Scientist: The target is a PhnB-like domain-containing protein from Actinomycetes: MSFLVSCTDQDEVDYYWSRLTDGGQESQCGWCKDRYGLSWQIVPERLFELLTDPEPARAVAATKAMRGMRKIVIADLEEAVGQV

The starting minibinder is: SKYELLIELKRIVKSGDDEEMFRFVRRLVDALRKESDLERIRGFLEEVIDIMKEASKETAEMFIVLLHAQSRKLSPSSQRVVREVLRELAEYLQ

Computed backbone of the complex, before any changes:
């Protein structure tokens, strides 16, 4: 069983991430597992916007930045995309 | 063709290249958008995730995020099929 949680901002991402990983496990790209073994993906709406940006260089930059993350950090995505 | 997409995916799974995976997922969604038969969509996606089961956990997790993002432009019924197949892959990775 797995769930997708779409968040509006970083505060909401941080909230779900901390709650679900307490007694659980962190993984990559916004994935985590809670203490009951259920898998969750915690993603801000901004990530989806950046991954589908009409400018390929910006979308690729977001993709590469996300690979290096466990919890998704919007500011870091924005920084990576802004450097293209 | 579908065969070209599957061959390309097998190569990307071995390389683990994030840019190649991003471009593959975009092409996959473009192909799915042109298909209206949900059973054909499901069948093809099952072949795709069978290949993804050979990837590293990190690469498969990346694939799931990318496909979720790109599939949002598909019809609601196609999006449901995508979500169902991706749930199968996510559970395999546990």
């Amino acid at each position: 069983m797995s769930f997708l949680v779409s968040c509006t901002d970083q505060d909401e991402v941080d909230y779900y991430w901390s709650r679900l990983t307490d007694g659980g496990q962190e993984s990559q790209c916004g994935w985590c597992k809670d203490r009951y073994g259920l898998s969750w993906q915690i993603v801000p709406e901004r990530l989806f916007e950046l991954l589908t940006d009409p400018e390929p260089a910006r979308a690729v930059a977001a993709t590469k930045a996300m690979r290096g993350m466990r919890k998704i950090v919007i500011a870091d995505l924005e920084e990576a995309v802004g450097q293209v | 063709s579908k065969y070209e997409l599957l061959i390309e995916l097998k190569r990307i799974v071995k390389s683990g290249d994030d840019e190649e995976m991003f471009r593959f997922v975009r092409r996959l969604v473009d192909a799915l958008r042109k298909e209206s038969d949900l059973e054909r969509i499901r069948g093809f996606l099952e072949e795709v995730i069978d290949i993804m089961k050979e990837a590293s956990k990190e690469t498969a997790e990346m694939f799931i995020v990318l496909l979720h993002a790109q599939s949002r432009k598909l019809s609601p019924s196609s999006q449901r099929v995508v979500r169902e197949v991706l749930r199968e892959l996510a559970e395999y990775l546990q």

Colleague: All structures and outcomes here are computed, not measured, with each change in binding judged by how a structure prediction model scores the interface.

Scientist: What happens with binder Arg87 to Asp, in helix 5, and Gln94 to Lys, at the C-terminus?

Colleague: That variant is inferior by the score, so the starting design remains the baseline. Asp87 gains a hydrogen bond to target Ser2, which arginine only grazed. But Lys94 loses glutamine's hydrogen bonds to the target's Ser39 and Met1 backbone, which may outweigh that gain.

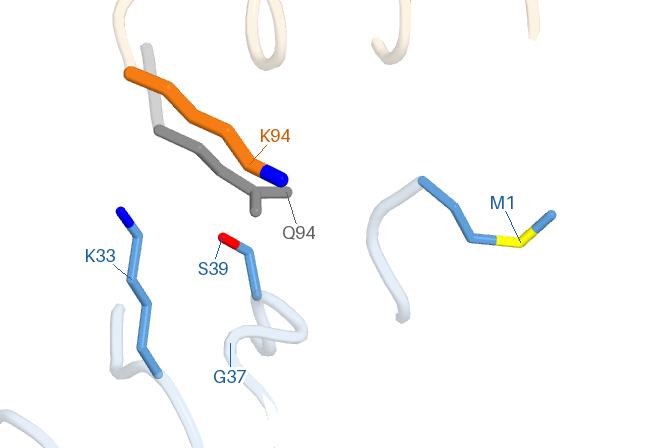
Gln94 to Lys, with the old side chain gray, the new one orange, and target Met1, Lys33, Gly37 and Ser39 blue. Here and below, any dashes link polar atoms that lie close in one sampled model; the discussion ignores those that don't recur across predictions.

Scientist: And Asp18 to Ser in helix 2, with Glu61 to Leu in helix 4?

Colleague: The score rates this superior, and both swaps enter the baseline. Ser18 hydrogen-bonds to target Arg67, whose salt bridge passes from binder Asp18 to Glu58. Leu61 gives up a hydrogen bond to target Ser27 but packs against Gln28 and Trp31. A nonpolar side chain plausibly suits that tryptophan, though either swap could be responsible.

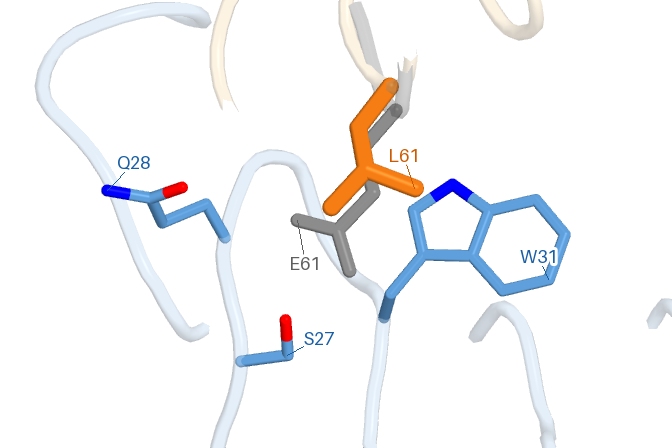
Glu61 to Leu, with target Ser27, Gln28 and Trp31.

Scientist: What about Arg72 to Ser in helix 4, plus Gln94 to Asn?

Colleague: It scores as far inferior. Arg72 forms a salt bridge with target Glu45 and lies against Phe48, whereas serine makes no stable contact. Asn94 keeps the bond to target Ser39 and adds one to the Cys32 backbone, but the binder shifts position. Losing arginine's reach may be the cost.

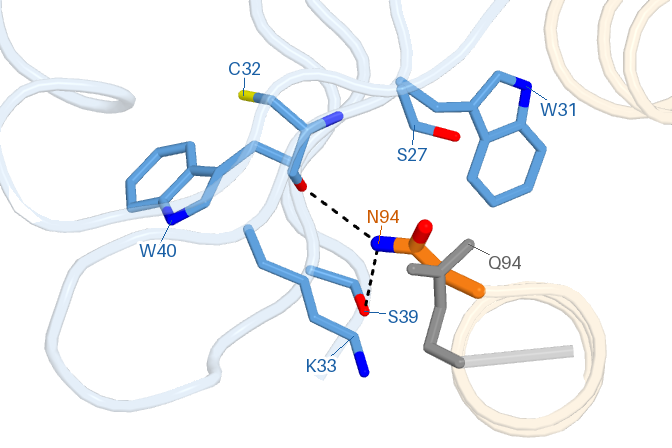
Gln94 to Asn, with target Trp31, Cys32, Lys33 and Ser39.

Scientist: Suppose we take Arg72 to Asn and Gln94 to His?

Colleague: Again far inferior by the score. The model cannot place the binder with confidence, so new contacts are unknown. Asparagine is probably too short to replace arginine at target Glu45 and Phe48, but histidine could also be responsible.

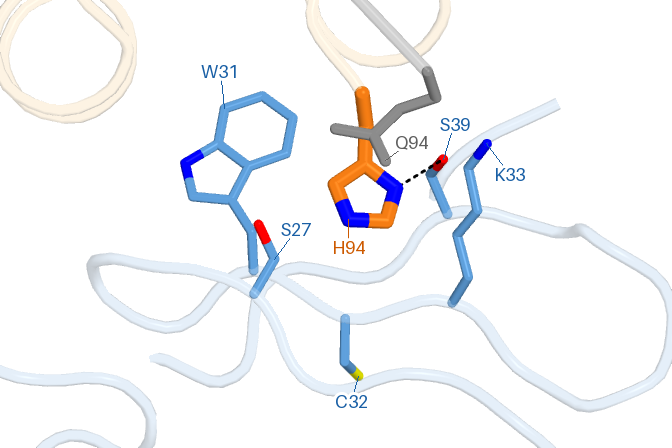
Gln94 to His, with target Trp31, Lys33 and Ser39.

Scientist: How about Ala69 to Asp in helix 4, with Glu91 to Met in helix 5?

Colleague: The score makes it far inferior, with no reliable docking. Ala69 sits against target Phe48 and Leu51, where burying a charge should be costly. Methionine also lacks the carboxylate with which Glu91 hydrogen-bonds to the target's Met1 backbone.

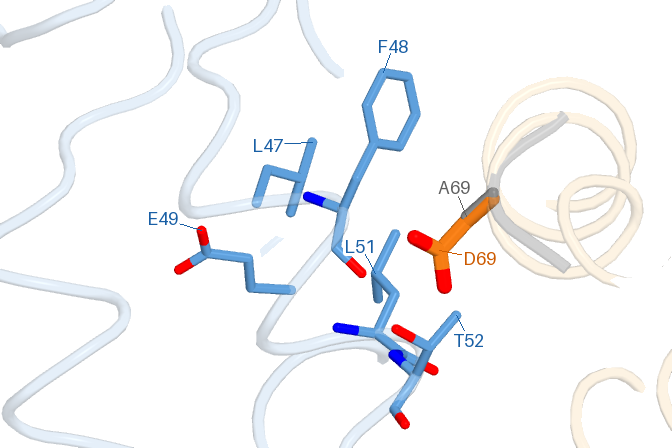
Ala69 to Asp, overlaid on the baseline's pose, with target Phe48 and Leu51.

Scientist: And Ala69 to Val with Gln94 to Arg?

Colleague: This too is far inferior by the score, and its placement is uncertain. Branched valine may crowd target Phe48 and Leu51, while arginine would bring positive charge near target Lys33.

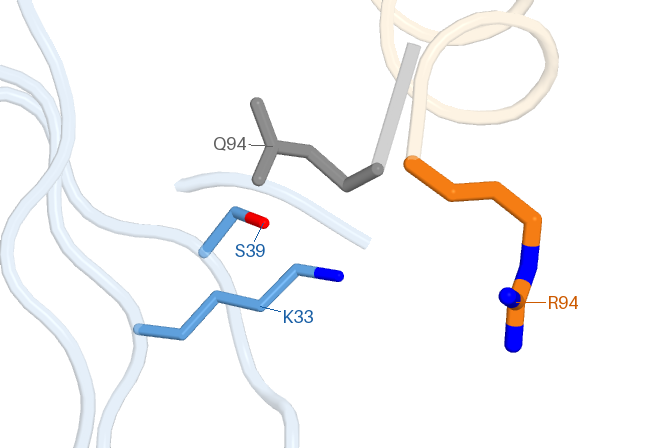
Gln94 to Arg, with target Lys33 and Ser39.

Scientist: What of Ala69 to Ser, with Ala90 to Ile in helix 5?

Colleague: By the score, far inferior. Ser69 still touches target Phe48 and Leu51, and Ile90 still touches Trp31, so these contacts don't explain much. Perhaps a hydroxyl suits that nonpolar patch poorly, or isoleucine is too bulky.

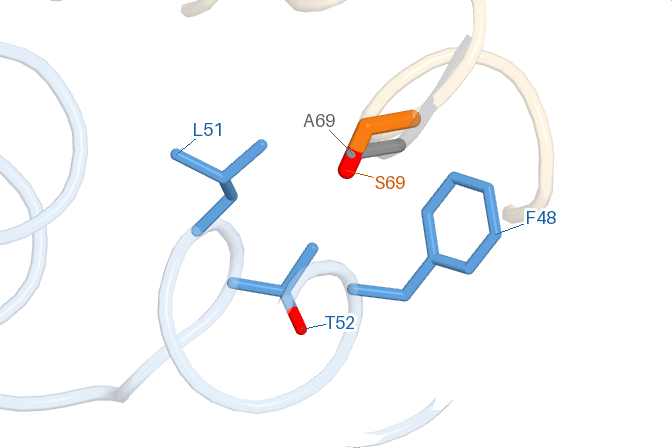
Ala69 to Ser, with target Phe48, Leu51 and Thr52.

Scientist: What does Thr59 to Phe do, in helix 4?

Colleague: It is superior by the score and joins the baseline. Threonine's hydrogen bond to target Arg67 gives way to packing, possibly because an aromatic face pairs well with arginine's flat, charged end. Binder Met62 also regains contact with target Met66, and binder Gln70 its hydrogen bond to the Leu51 backbone.

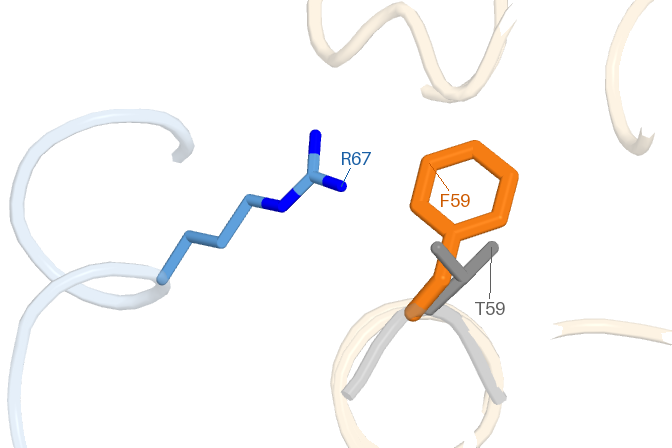
Thr59 to Phe, with target Arg67.

Scientist: And next door, Glu58 to Asp?

Colleague: The score is about level, so Glu58 stays. The shorter acid loses packing against target Gln28 and Arg67 but keeps the Arg67 salt bridge, suggesting that charge matters more than length.

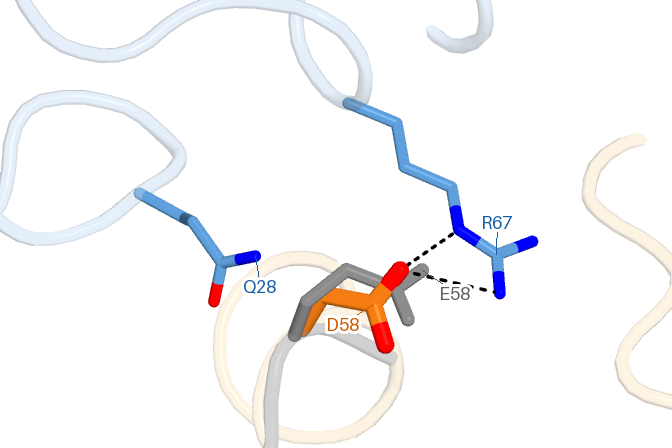
Glu58 to Asp, with target Gln28 and Arg67.

Scientist: How does Glu58 to Trp fare with Gln94 to Ile?

Colleague: It comes out far inferior by the score. Trp58 spreads over target Cys29, Thr63, Met66 and Arg67, and Ile94 reaches Trp31. Yet Arg67 loses its salt bridge and its hydrogen bonds to binder Gly16 and Ser18. The added packing seems a poor substitute.

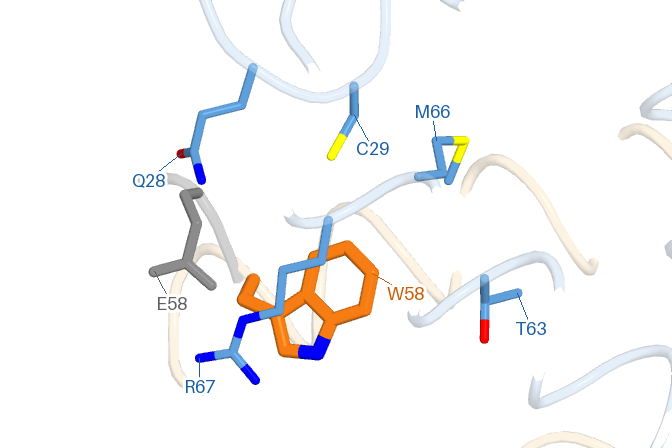
Glu58 to Trp, with target Cys29, Thr63, Met66 and Arg67.

Scientist: What about Leu61 to Met and Arg87 to Gln?

Colleague: This variant scores as superior, and the baseline takes both swaps. Met61 keeps leucine's contact with target Trp31, adds a backbone hydrogen bond there and reaches Ser27. Gln87 forms hydrogen bonds with target Ser2, including its backbone, where arginine hardly made contact. Binder His68 also settles against target Leu4 and Phe48. Methionine's flexibility and glutamine's amide could both contribute.

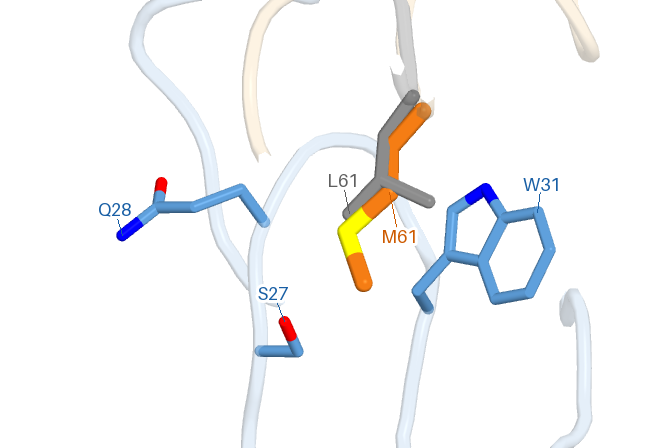
Leu61 to Met, with target Ser27, Gln28 and Trp31.

Scientist: And Glu19 to Met in helix 2, with Glu58 to Leu?

Colleague: The score puts it far below the baseline. Met19 touches target Val60 as glutamate did. Leu58 retains packing against target Gln28 and Arg67 but cannot form the salt bridge, and binder Phe59 loses Arg67 too. That again suggests an acid belongs at 58.

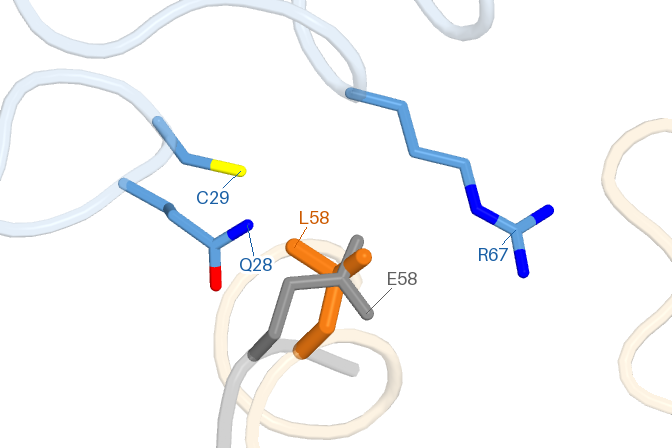
Glu58 to Leu, with target Gln28, Cys29 and Arg67.

Scientist: Then Gln70 to Tyr in helix 4, with Glu91 to Gln?

Colleague: Essentially a tie by the score, so neither is kept. Tyr70 preserves the hydrogen bond to the target's Leu51 backbone and adds packing on Leu51 and Thr52. Gln91 still bonds to the Met1 backbone, so charge seems dispensable there.

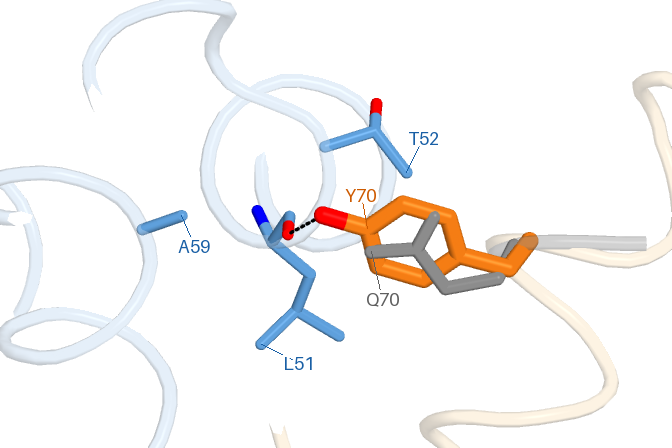
Gln70 to Tyr, with target Leu51, Thr52 and Ala59.

Scientist: What happens with Phe59 to Gln and Gln70 to Glu?

Colleague: That pair is far inferior by the score. Gln59 only brushes target Arg67, where the ring packed. Glu70 loses the bond to the target's Leu51 backbone, plausibly because a carboxylate has no hydrogen to donate. Either loss could matter.

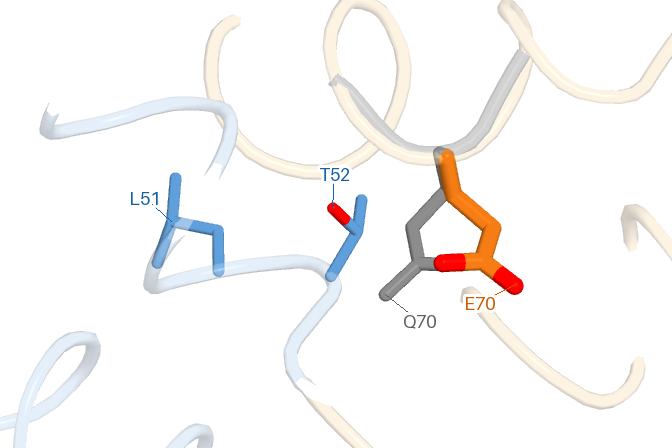
Gln70 to Glu, with target Leu51 and Thr52.

Scientist: And Asp17 to Asn, in the loop before helix 2, with Leu66 to Phe in helix 4?

Colleague: The score ranks it far inferior. Asn17 loses aspartate's faint contact with target Arg67, while Phe66 touches target Leu51 and Thr63 as leucine did. Binder Gly16 and Phe59 also lose Arg67, perhaps because of the missing charge or because the larger ring nudges the helix.

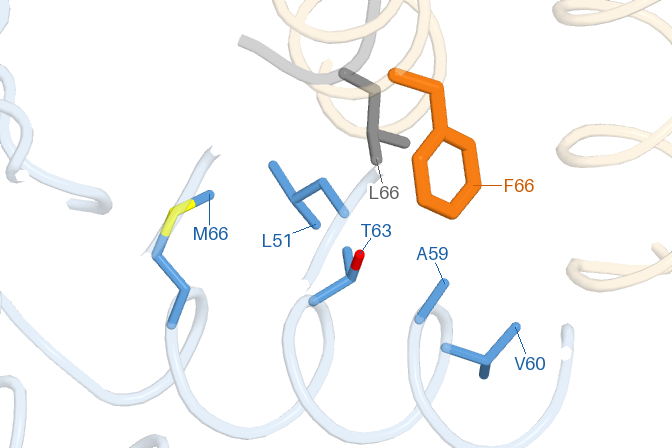
Leu66 to Phe, with target Leu51 and Thr63.

Scientist: How about Gln70 to Trp with Arg72 to Lys?

Colleague: It scores about the same, and the baseline stands. Trp70 keeps the bond to the target's Leu51 backbone and touches Thr52. Lys72 loses the salt bridge to target Glu45 but still lies against Phe48, so a long side chain may matter more than that bridge, unless tryptophan compensates.

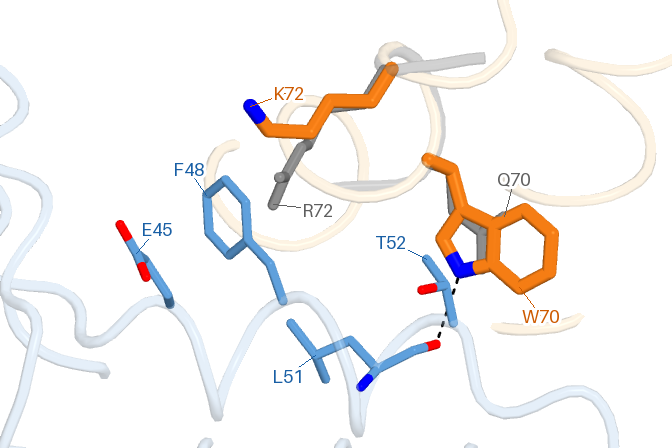
Gln70 to Trp and Arg72 to Lys, with target Glu45, Phe48, Leu51 and Thr52.

Scientist: Which design is best overall?

Colleague: The one carrying Asp18 to Ser, Thr59 to Phe, Glu61 to Met and Arg87 to Gln. It is far superior to the start by the score, with a confidently predicted interface: SKYELLIELKRIVKSGDSEEMFRFVRRLVDALRKESDLERIRGFLEEVIDIMKEASKEFAMMFIVLLHAQSRKLSPSSQRVVREVLQELAEYLQ

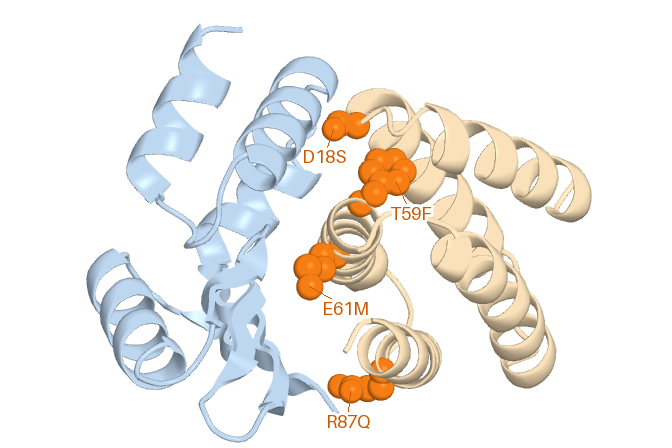
The final complex, target pale blue and binder pale orange, with side chains changed from the start as orange spheres.

Scientist: So what does this target want from a binder?

Colleague: The predictions favor surrounding target Arg67 with an acid at binder position 58, an aromatic ring at 59, and hydrogen bonds from Gly16 and Ser18. Binder helix 4 carries most of the nonpolar packing: Met61 and Ile64 on target Trp31, Met62 and Val65 on Met66, and Leu66 and Ala69 on Leu51. From helix 2, Phe22 covers target Ala59 and Val60.

They also favor a hydrogen-bond donor at 70 for the target's Leu51 backbone, a long basic side chain at 72 beside Phe48, and glutamines at 87 and 94 for Ser2 and Ser39. They argue against nonpolar residues at 58, an acid at 70, short ones at 72, and replacing Ala69 or Gln94, though all those warnings come from paired swaps.